Side-chain changes in a minibinder against an archaeal HicA toxin

The starting design is a 67-residue minibinder that lays its first and third helices against the strands and one helix of its target, an archaeal HicA family toxin from a type II toxin-antitoxin system.

Target sequence: MSRLVPLNYGKVIKALSKIGYVVNHQRGSHLVMYPENKDKYVSLFRNRNPEYMVVVPAHKPIGRGMVRTIISEIALSVEEFSQLL

Starting design: QDPFADPEDREAVEYYLKELGLEDTPEMRQAVREAVAELSAEGIDEEEYRIYLAVRRARRRLRRRRQ

In silico complex, binder last:
Amino acid sequence: MSRLVPLNYGKVIKALSKIGYVVNHQRGSHLVMYPENKDKYVSLFRNRNPEYMVVVPAHKPIGRGMVRTIISEIALSVEEFSQLL
Amino acid sequence: QDPFADPEDREAVEYYLKELGLEDTPEMRQAVREAVAELSAEGIDEEEYRIYLAVRRARRRLRRRRQ
């Protein structure tokens, strides 16, 4: 059973902020996010390689394919990301 | 469609190349075109997000080609 569904972008932003990404700036309808600091990620992403820059479309909703892509870029499983929602 | 034929798509490619610190070369442009087509086939339908992912994919491929 998949728990991955389309998500309003605010939920995605909130989830990413729990692991230390912050919105750096906006480009049109897209939010550009970077880690707030490197040390916060070491304990959450041990032996992982998340992308330093993540772009989130400001859509209501972001479709499942784009949500899955964002999750893979931060080196999480769907289950791990769901715990941040 | 070719992301360099539409001014908005071209501007988006140039923006992400700059933001990611990448050179705008003919080799890079071709890799971006190929990645756009692949991502469209994979169901990434929003044009600007597809371009963002395409630039990332192109970067990865060109780094693999370099020795």
């Amino acid at each position: 059973m998949s728990r991955l569904v389309p998500l309003n972008y605010g939920k995605v932003i909130k989830a990413l902020s729990k692991i230390g990404y912050v919105v750096n700036h906006q480009r049109g309808s897209h939010l550009v996010m970077y880690p707030e600091n490197k040390d916060k990620y070491v304990s959450l992403f041990r032996n992982r390689n998340p992308e330093y820059m993540v772009v989130v479309p400001a859509h209501k909703p972001i479709g499942r394919g784009m949500v899955r892509t964002i999750i893979s870029e931060i080196a999480l499983s769907v289950e791990e990301f769901s715990q941040l929602l | 469609q070719d992301p360099f034929a539409d001014p908005e798509d071209r501007e988006a490619v140039e923006y992400y190349l700059k933001e990611l610190g990448l050179e705008d070369t003919p080799e890079m442009r071709q890799a971006v075109r190929e990645a756009v087509a692949e991502l469209s086939a994979e169901g990434i339908d929003e044009e600007e997000y597809r371009i963002y992912l395409a630039v990332r994919r192109a970067r990865r491929r060109l780094r693999r080609r370099r020795q």

From binder helix 1, E11, Y15, E19 and L20 reach target R27, H25, Y34 and M53, respectively. On helix 3, Y49 and Y52 cover the nonpolar surface around target V55, flanked by salt bridges to target R27 and E51. All structures and effects on binding here are computational predictions, not measurements. Each design is made from the parent sequence, the best one so far, and compared with it.

The first design is E48→Y + R56→V. Binder E48 forms a salt bridge with target R27 and rests against H30, while binder R56 pairs with target E51. The design comes out behind in the prediction, with no reliable placement on the target. Losing both charge pairs is a plausible cause, though this comparison cannot separate them.

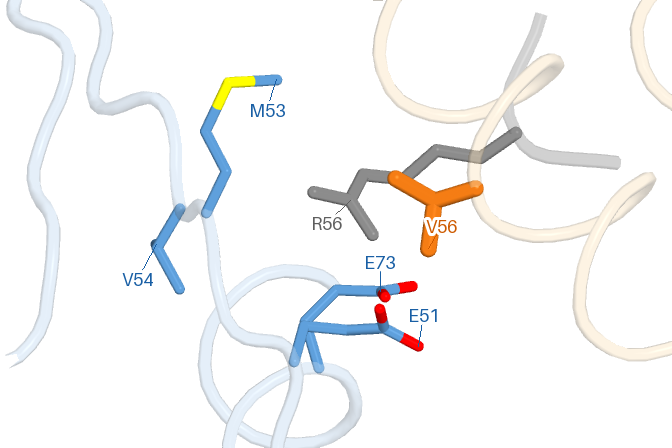
R56→V is shown near target E51, M53, V54 and E73, with the old side chain gray, the new one orange and target residues blue. Here and below, any dashes link polar atoms that lie close in one sampled model; the description keeps to bonds found in a majority of the models.

E19→D shortens a helix 1 side chain that hydrogen-bonds to target Y34. The calculation disfavors it and leaves the binding mode uncertain. Aspartate keeps the charge, so reach probably matters here.

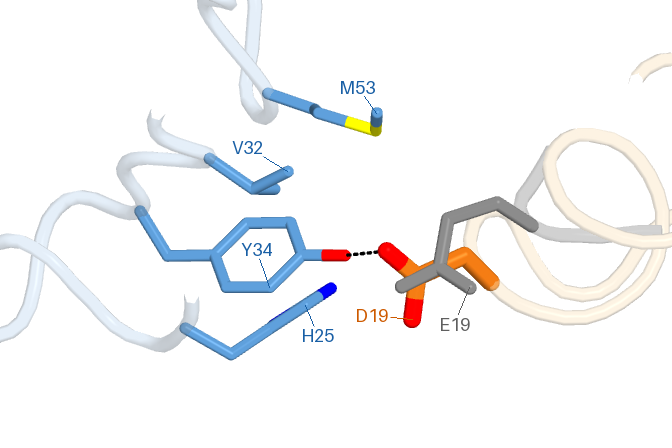
E19→D is shown with target H25, V32, Y34 and M53.

E46→S alters a loop residue that hydrogen-bonds to target H30 and leans on H59. The result is about level, and the parent sequence stays. Serine only grazes H30, and binder L53 loses contact with target T69, suggesting that these interactions are dispensable.

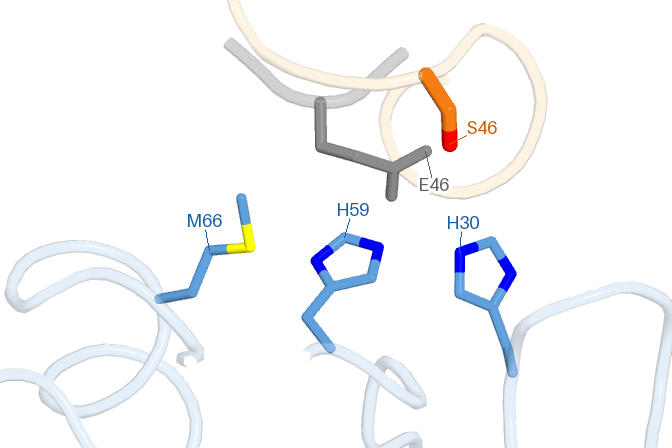
E46→S appears beside target H30, H59 and M66.

Y16→L replaces a helix 1 ring in faint contact with target R27, H30 and V55. This design falls behind, and its position on the target is unclear. Such light contacts do not explain the loss.

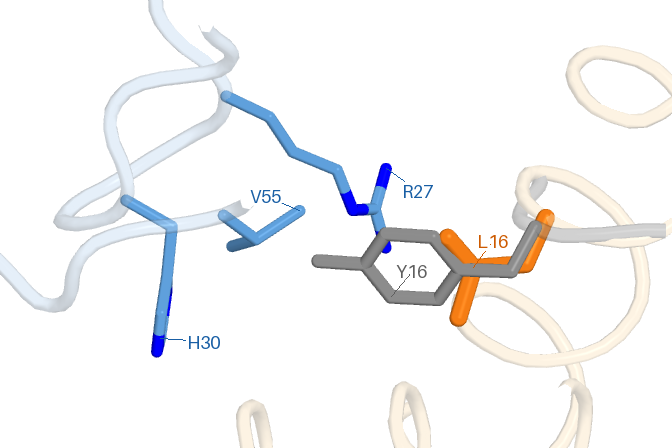
Y16→L is overlaid on the parent's pose near target R27, H30 and V55.

Y16→A cuts the same lightly engaged ring back to a methyl group. It is also disfavored, with no dependable arrangement of the complex. The tyrosine's bulk may support neighboring side chains or the binder's own fold.

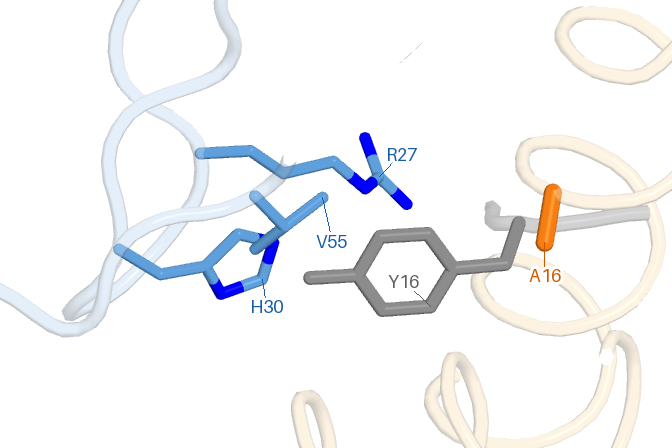
Y16→A is drawn with target R27, H30 and V55.

Y49→W enlarges the helix 3 aromatic that lies against target H30, V55, P57 and M66. The design comes out ahead in the prediction, and W49 enters the parent sequence. Tryptophan covers target V55, P57, M66 and now T69, while binder L53 lets go of T69 and binder E46 of target H59. The broader ring probably fills this largely nonpolar patch more completely.

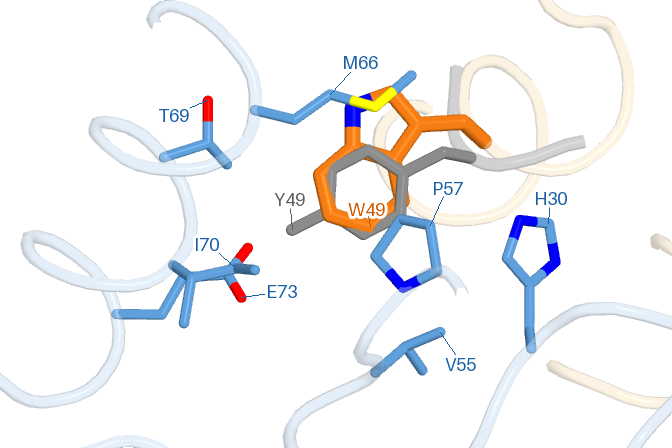
Y49→W sits among target H30, V55, P57, M66, T69, I70 and E73.

Y15→A + E48→D changes two binder residues that touch target R27. Y15 also hydrogen-bonds to target H25, and E48 supplies a salt bridge to the arginine. The calculation strongly disfavors the pair and gives no trustworthy placement. Shortening both may strip away the support around R27, but the share of each is unknown.

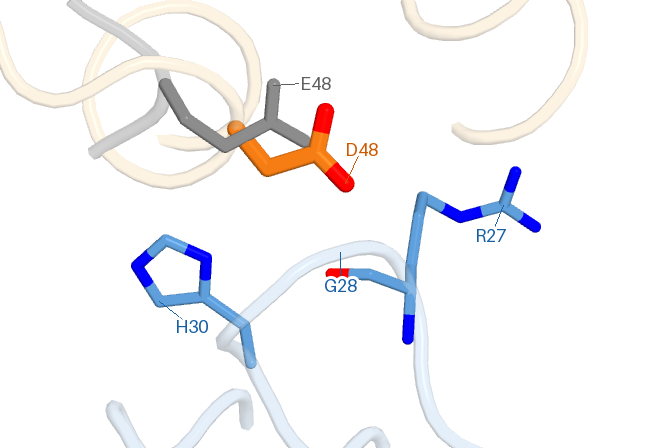
E48→D is shown with target R27, G28 and H30.

E46→L puts a nonpolar side chain where the binder loop hydrogen-bonds to target H30. It comes out behind. Leucine settles against target H59 and M66, and binder E11 loses its salt bridge to target R27. Since serine was tolerated, the cost more likely comes from leucine shifting the fit than from the missing hydrogen bond.

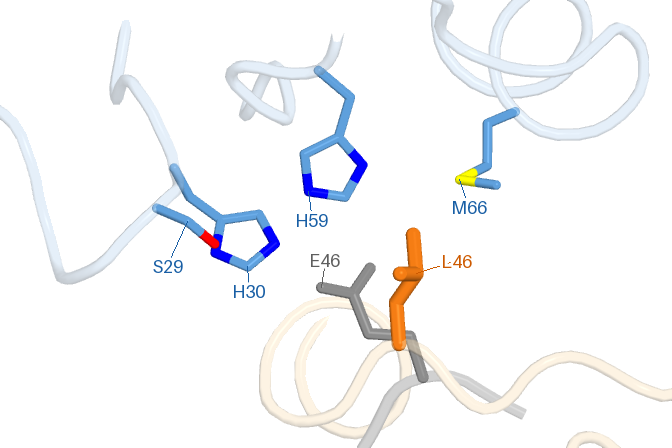
E46→L appears with target S29, H30, H59 and M66.

R56→I removes a helix 3 arginine that, in this parent, pairs with target E51 and E73 and hydrogen-bonds to the M53 backbone. The prediction is essentially unchanged, so the change is not kept. Isoleucine still touches E51, and binder R60 takes over that salt bridge. Binder W49 and L53 gain target I70 and T69, respectively, while binder E11 loses target R27. These shifts may roughly cancel.

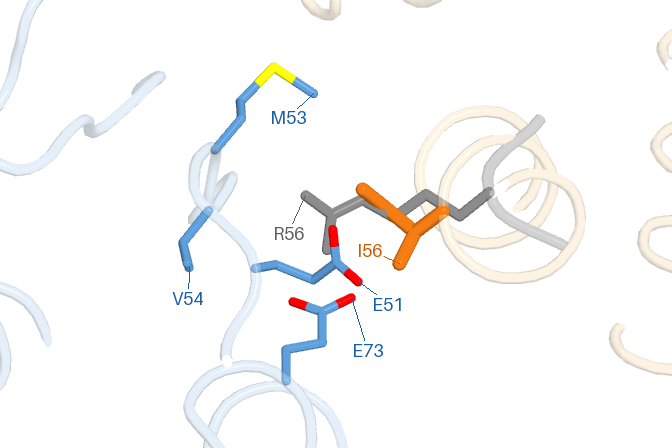
R56→I is drawn beside target E51, M53, V54 and E73.

Y16→N puts a small amide in place of a ring that now rests on target M53. The calculation disfavors it. Asparagine hardly reaches M53, and binder E48 slips off target H30, consistent with the tyrosine helping to brace this region.

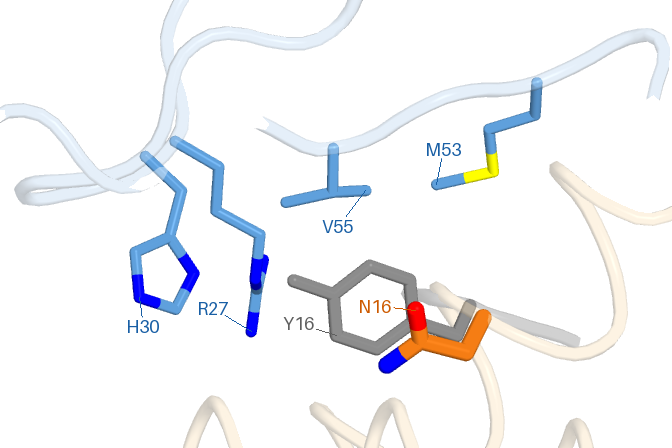
Y16→N is shown near target R27, H30, M53 and V55.

W49→R brings a charge to the position covering target V55, P57, M66 and T69. This design lands far behind, without a convincing docked structure. Arginine probably fits poorly because burying its charge against a nonpolar surface is costly.

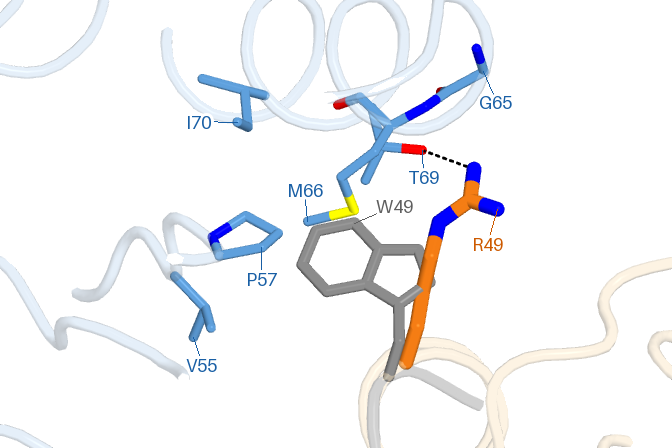
W49→R sits among target V55, P57, G65, M66, T69 and I70.

Y15→K + L20→I alters helix 1, where Y15 meets target H25 and R27 and L20 lies against target M53. The pair is heavily disfavored, and its contacts cannot be read with confidence. Lysine may repel R27, and isoleucine's branching may disturb the fit at M53, but neither change is tested alone.

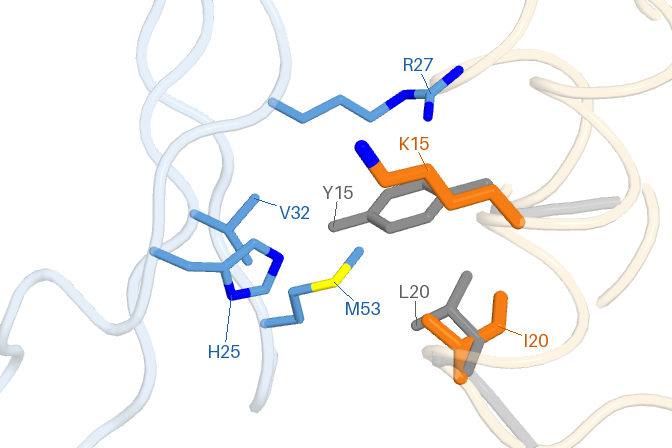
Y15→K + L20→I is overlaid on the parent's pose with target H25, R27, V32 and M53.

W49→V offers a small nonpolar side chain to the patch formed by target V55, P57, M66 and T69. It comes out far behind in the prediction, with no settled binding mode. Nonpolar character alone seems insufficient, as valine lacks the area to span the patch.

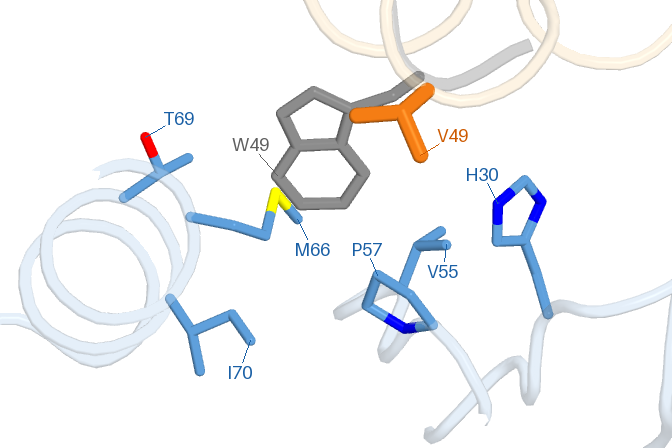
W49→V appears with target H30, V55, P57, M66, T69 and I70.

L53→M changes a helix 3 residue that only brushes target T69 and E73. The outcome is about even, and leucine stays. Methionine merely skims T69, so this position seems to contribute little with either side chain.

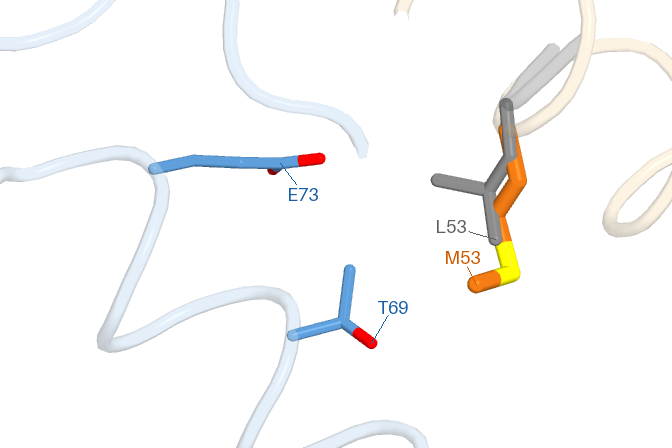
L53→M is drawn next to target T69 and E73.

A12→F + Y16→Q adds bulk where binder A12 grazes target R27 and removes the ring lying on target M53. The calculation puts this design far behind and cannot place it reliably. The result fits the other replacements of Y16, though crowding by phenylalanine could also contribute.

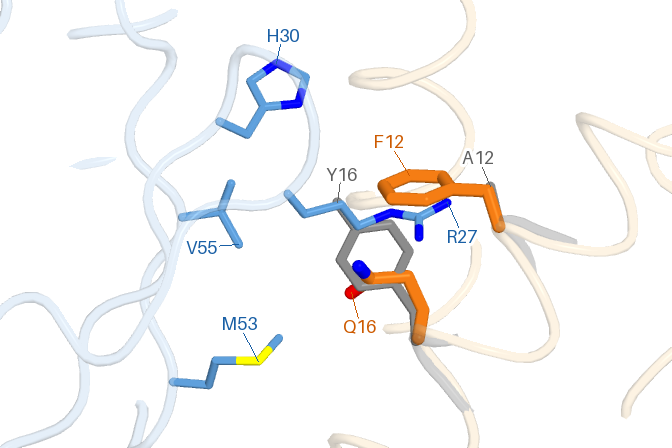
A12→F + Y16→Q is overlaid on the parent's pose near target R27, H30, M53 and V55.

E48→Y, now on its own, replaces the acid that pairs with target R27 and touches H30. It is strongly disfavored, and the complex is poorly defined. This change is therefore damaging in this parent without R56→V, probably because a bulky neutral ring cannot replace the charge pair.

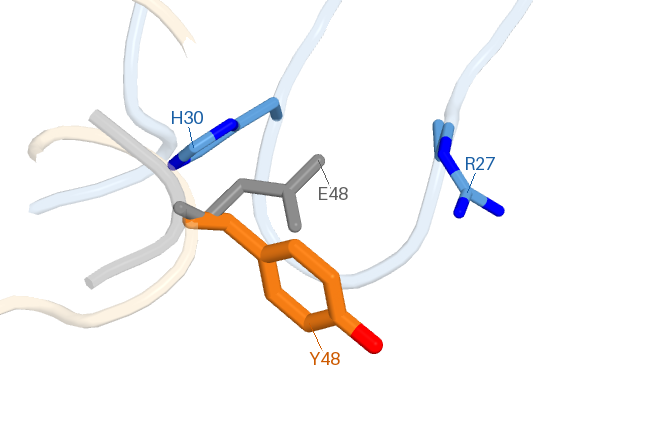
E48→Y is shown with target R27 and H30.

Y52→I removes a helix 3 ring that contacts target M53, V55 and E73, with hydrogen bonds to the V55 backbone and to E73. The design roughly ties with the parent sequence and is not carried forward. Isoleucine keeps only the contact with V55, while binder W49 gains target I70. That added packing may offset the losses, but the contacts do not fully explain the tie.

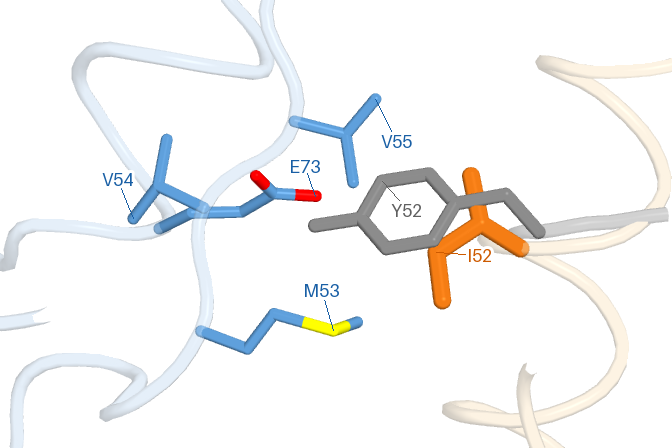
Y52→I appears beside target M53, V54, V55 and E73.

R56→S puts a small polar residue in place of the arginine linking target E51, E73 and the M53 backbone. The calculation favors it, and S56 joins W49 in the parent sequence. Serine hydrogen-bonds to E73. Binder W49 gains target I70 and a hydrogen bond to the V55 backbone, binder Y52 trades target E73 for V54, and binder E48 loses target H30. Removing the bulky arginine may let the aromatics settle while serine preserves a polar link.

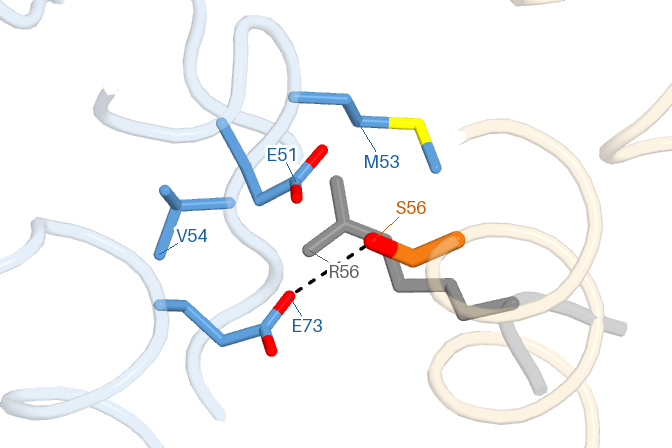
R56→S is drawn with target E51, M53, V54 and E73.

A5→E + S56→K changes a binder loop residue with no steady target contact and the serine bonded to target E73. The design comes out ahead and becomes the parent sequence. E5 also makes no steady contact, whereas K56 forms salt bridges with target E51 and E73 and hydrogen-bonds to the M53 backbone. Binder E19 adds a backbone hydrogen bond with target Y34, and binder E48 and Y52 regain target H30 and E73, respectively. Some contacts go, including the hydrogen bond from binder W49 to target V55. Lysine may serve both acids with less bulk than arginine, although its effect cannot be separated from that of E5.

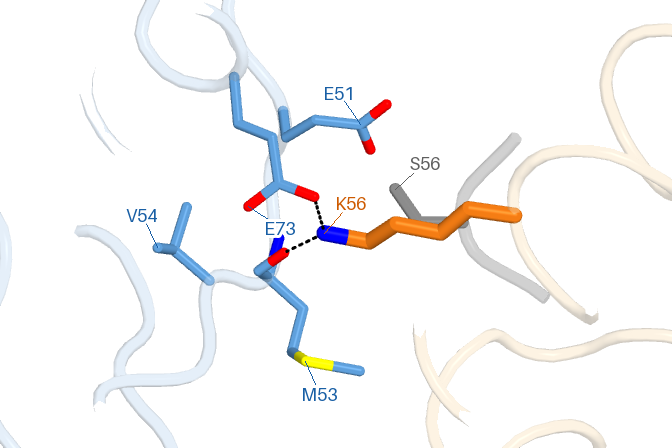
S56→K is shown near target E51, M53, V54 and E73.

The best design overall carries A5→E + Y49→W + R56→K. It comes out far ahead of the start in the prediction, with a confidently modelled interface.

Final sequence: QDPFEDPEDREAVEYYLKELGLEDTPEMRQAVREAVAELSAEGIDEEEWRIYLAVKRARRRLRRRRQ

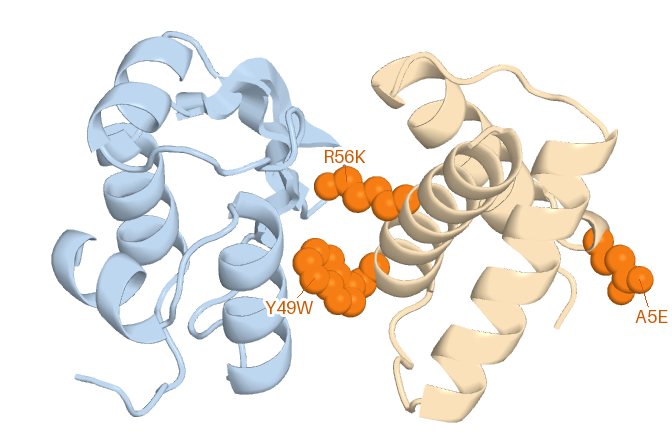
The final complex is shown with the target pale blue, the binder pale orange and the side chains that differ from the start as orange spheres.

Against this target, the predictions favor a large aromatic at binder position 49, with tryptophan the best of those tried, over target V55, P57, M66 and T69. They also favor glutamate at 48 facing target R27, glutamate's full reach at 19 toward target Y34, and tyrosine at 16 beside target M53. Binder Y15 and L20 look worth keeping, though that evidence comes only from paired changes.

Binder position 56 is more flexible: serine is favored over arginine, and lysine between target E51 and E73 does best, in the company of E5. Positions 46, 52 and 53 tolerate serine, isoleucine and methionine, respectively, without gain. The predictions argue against a small or positively charged residue at 49, a neutral ring at 48, a shorter acid at 19, smaller side chains at 16 and leucine at 46.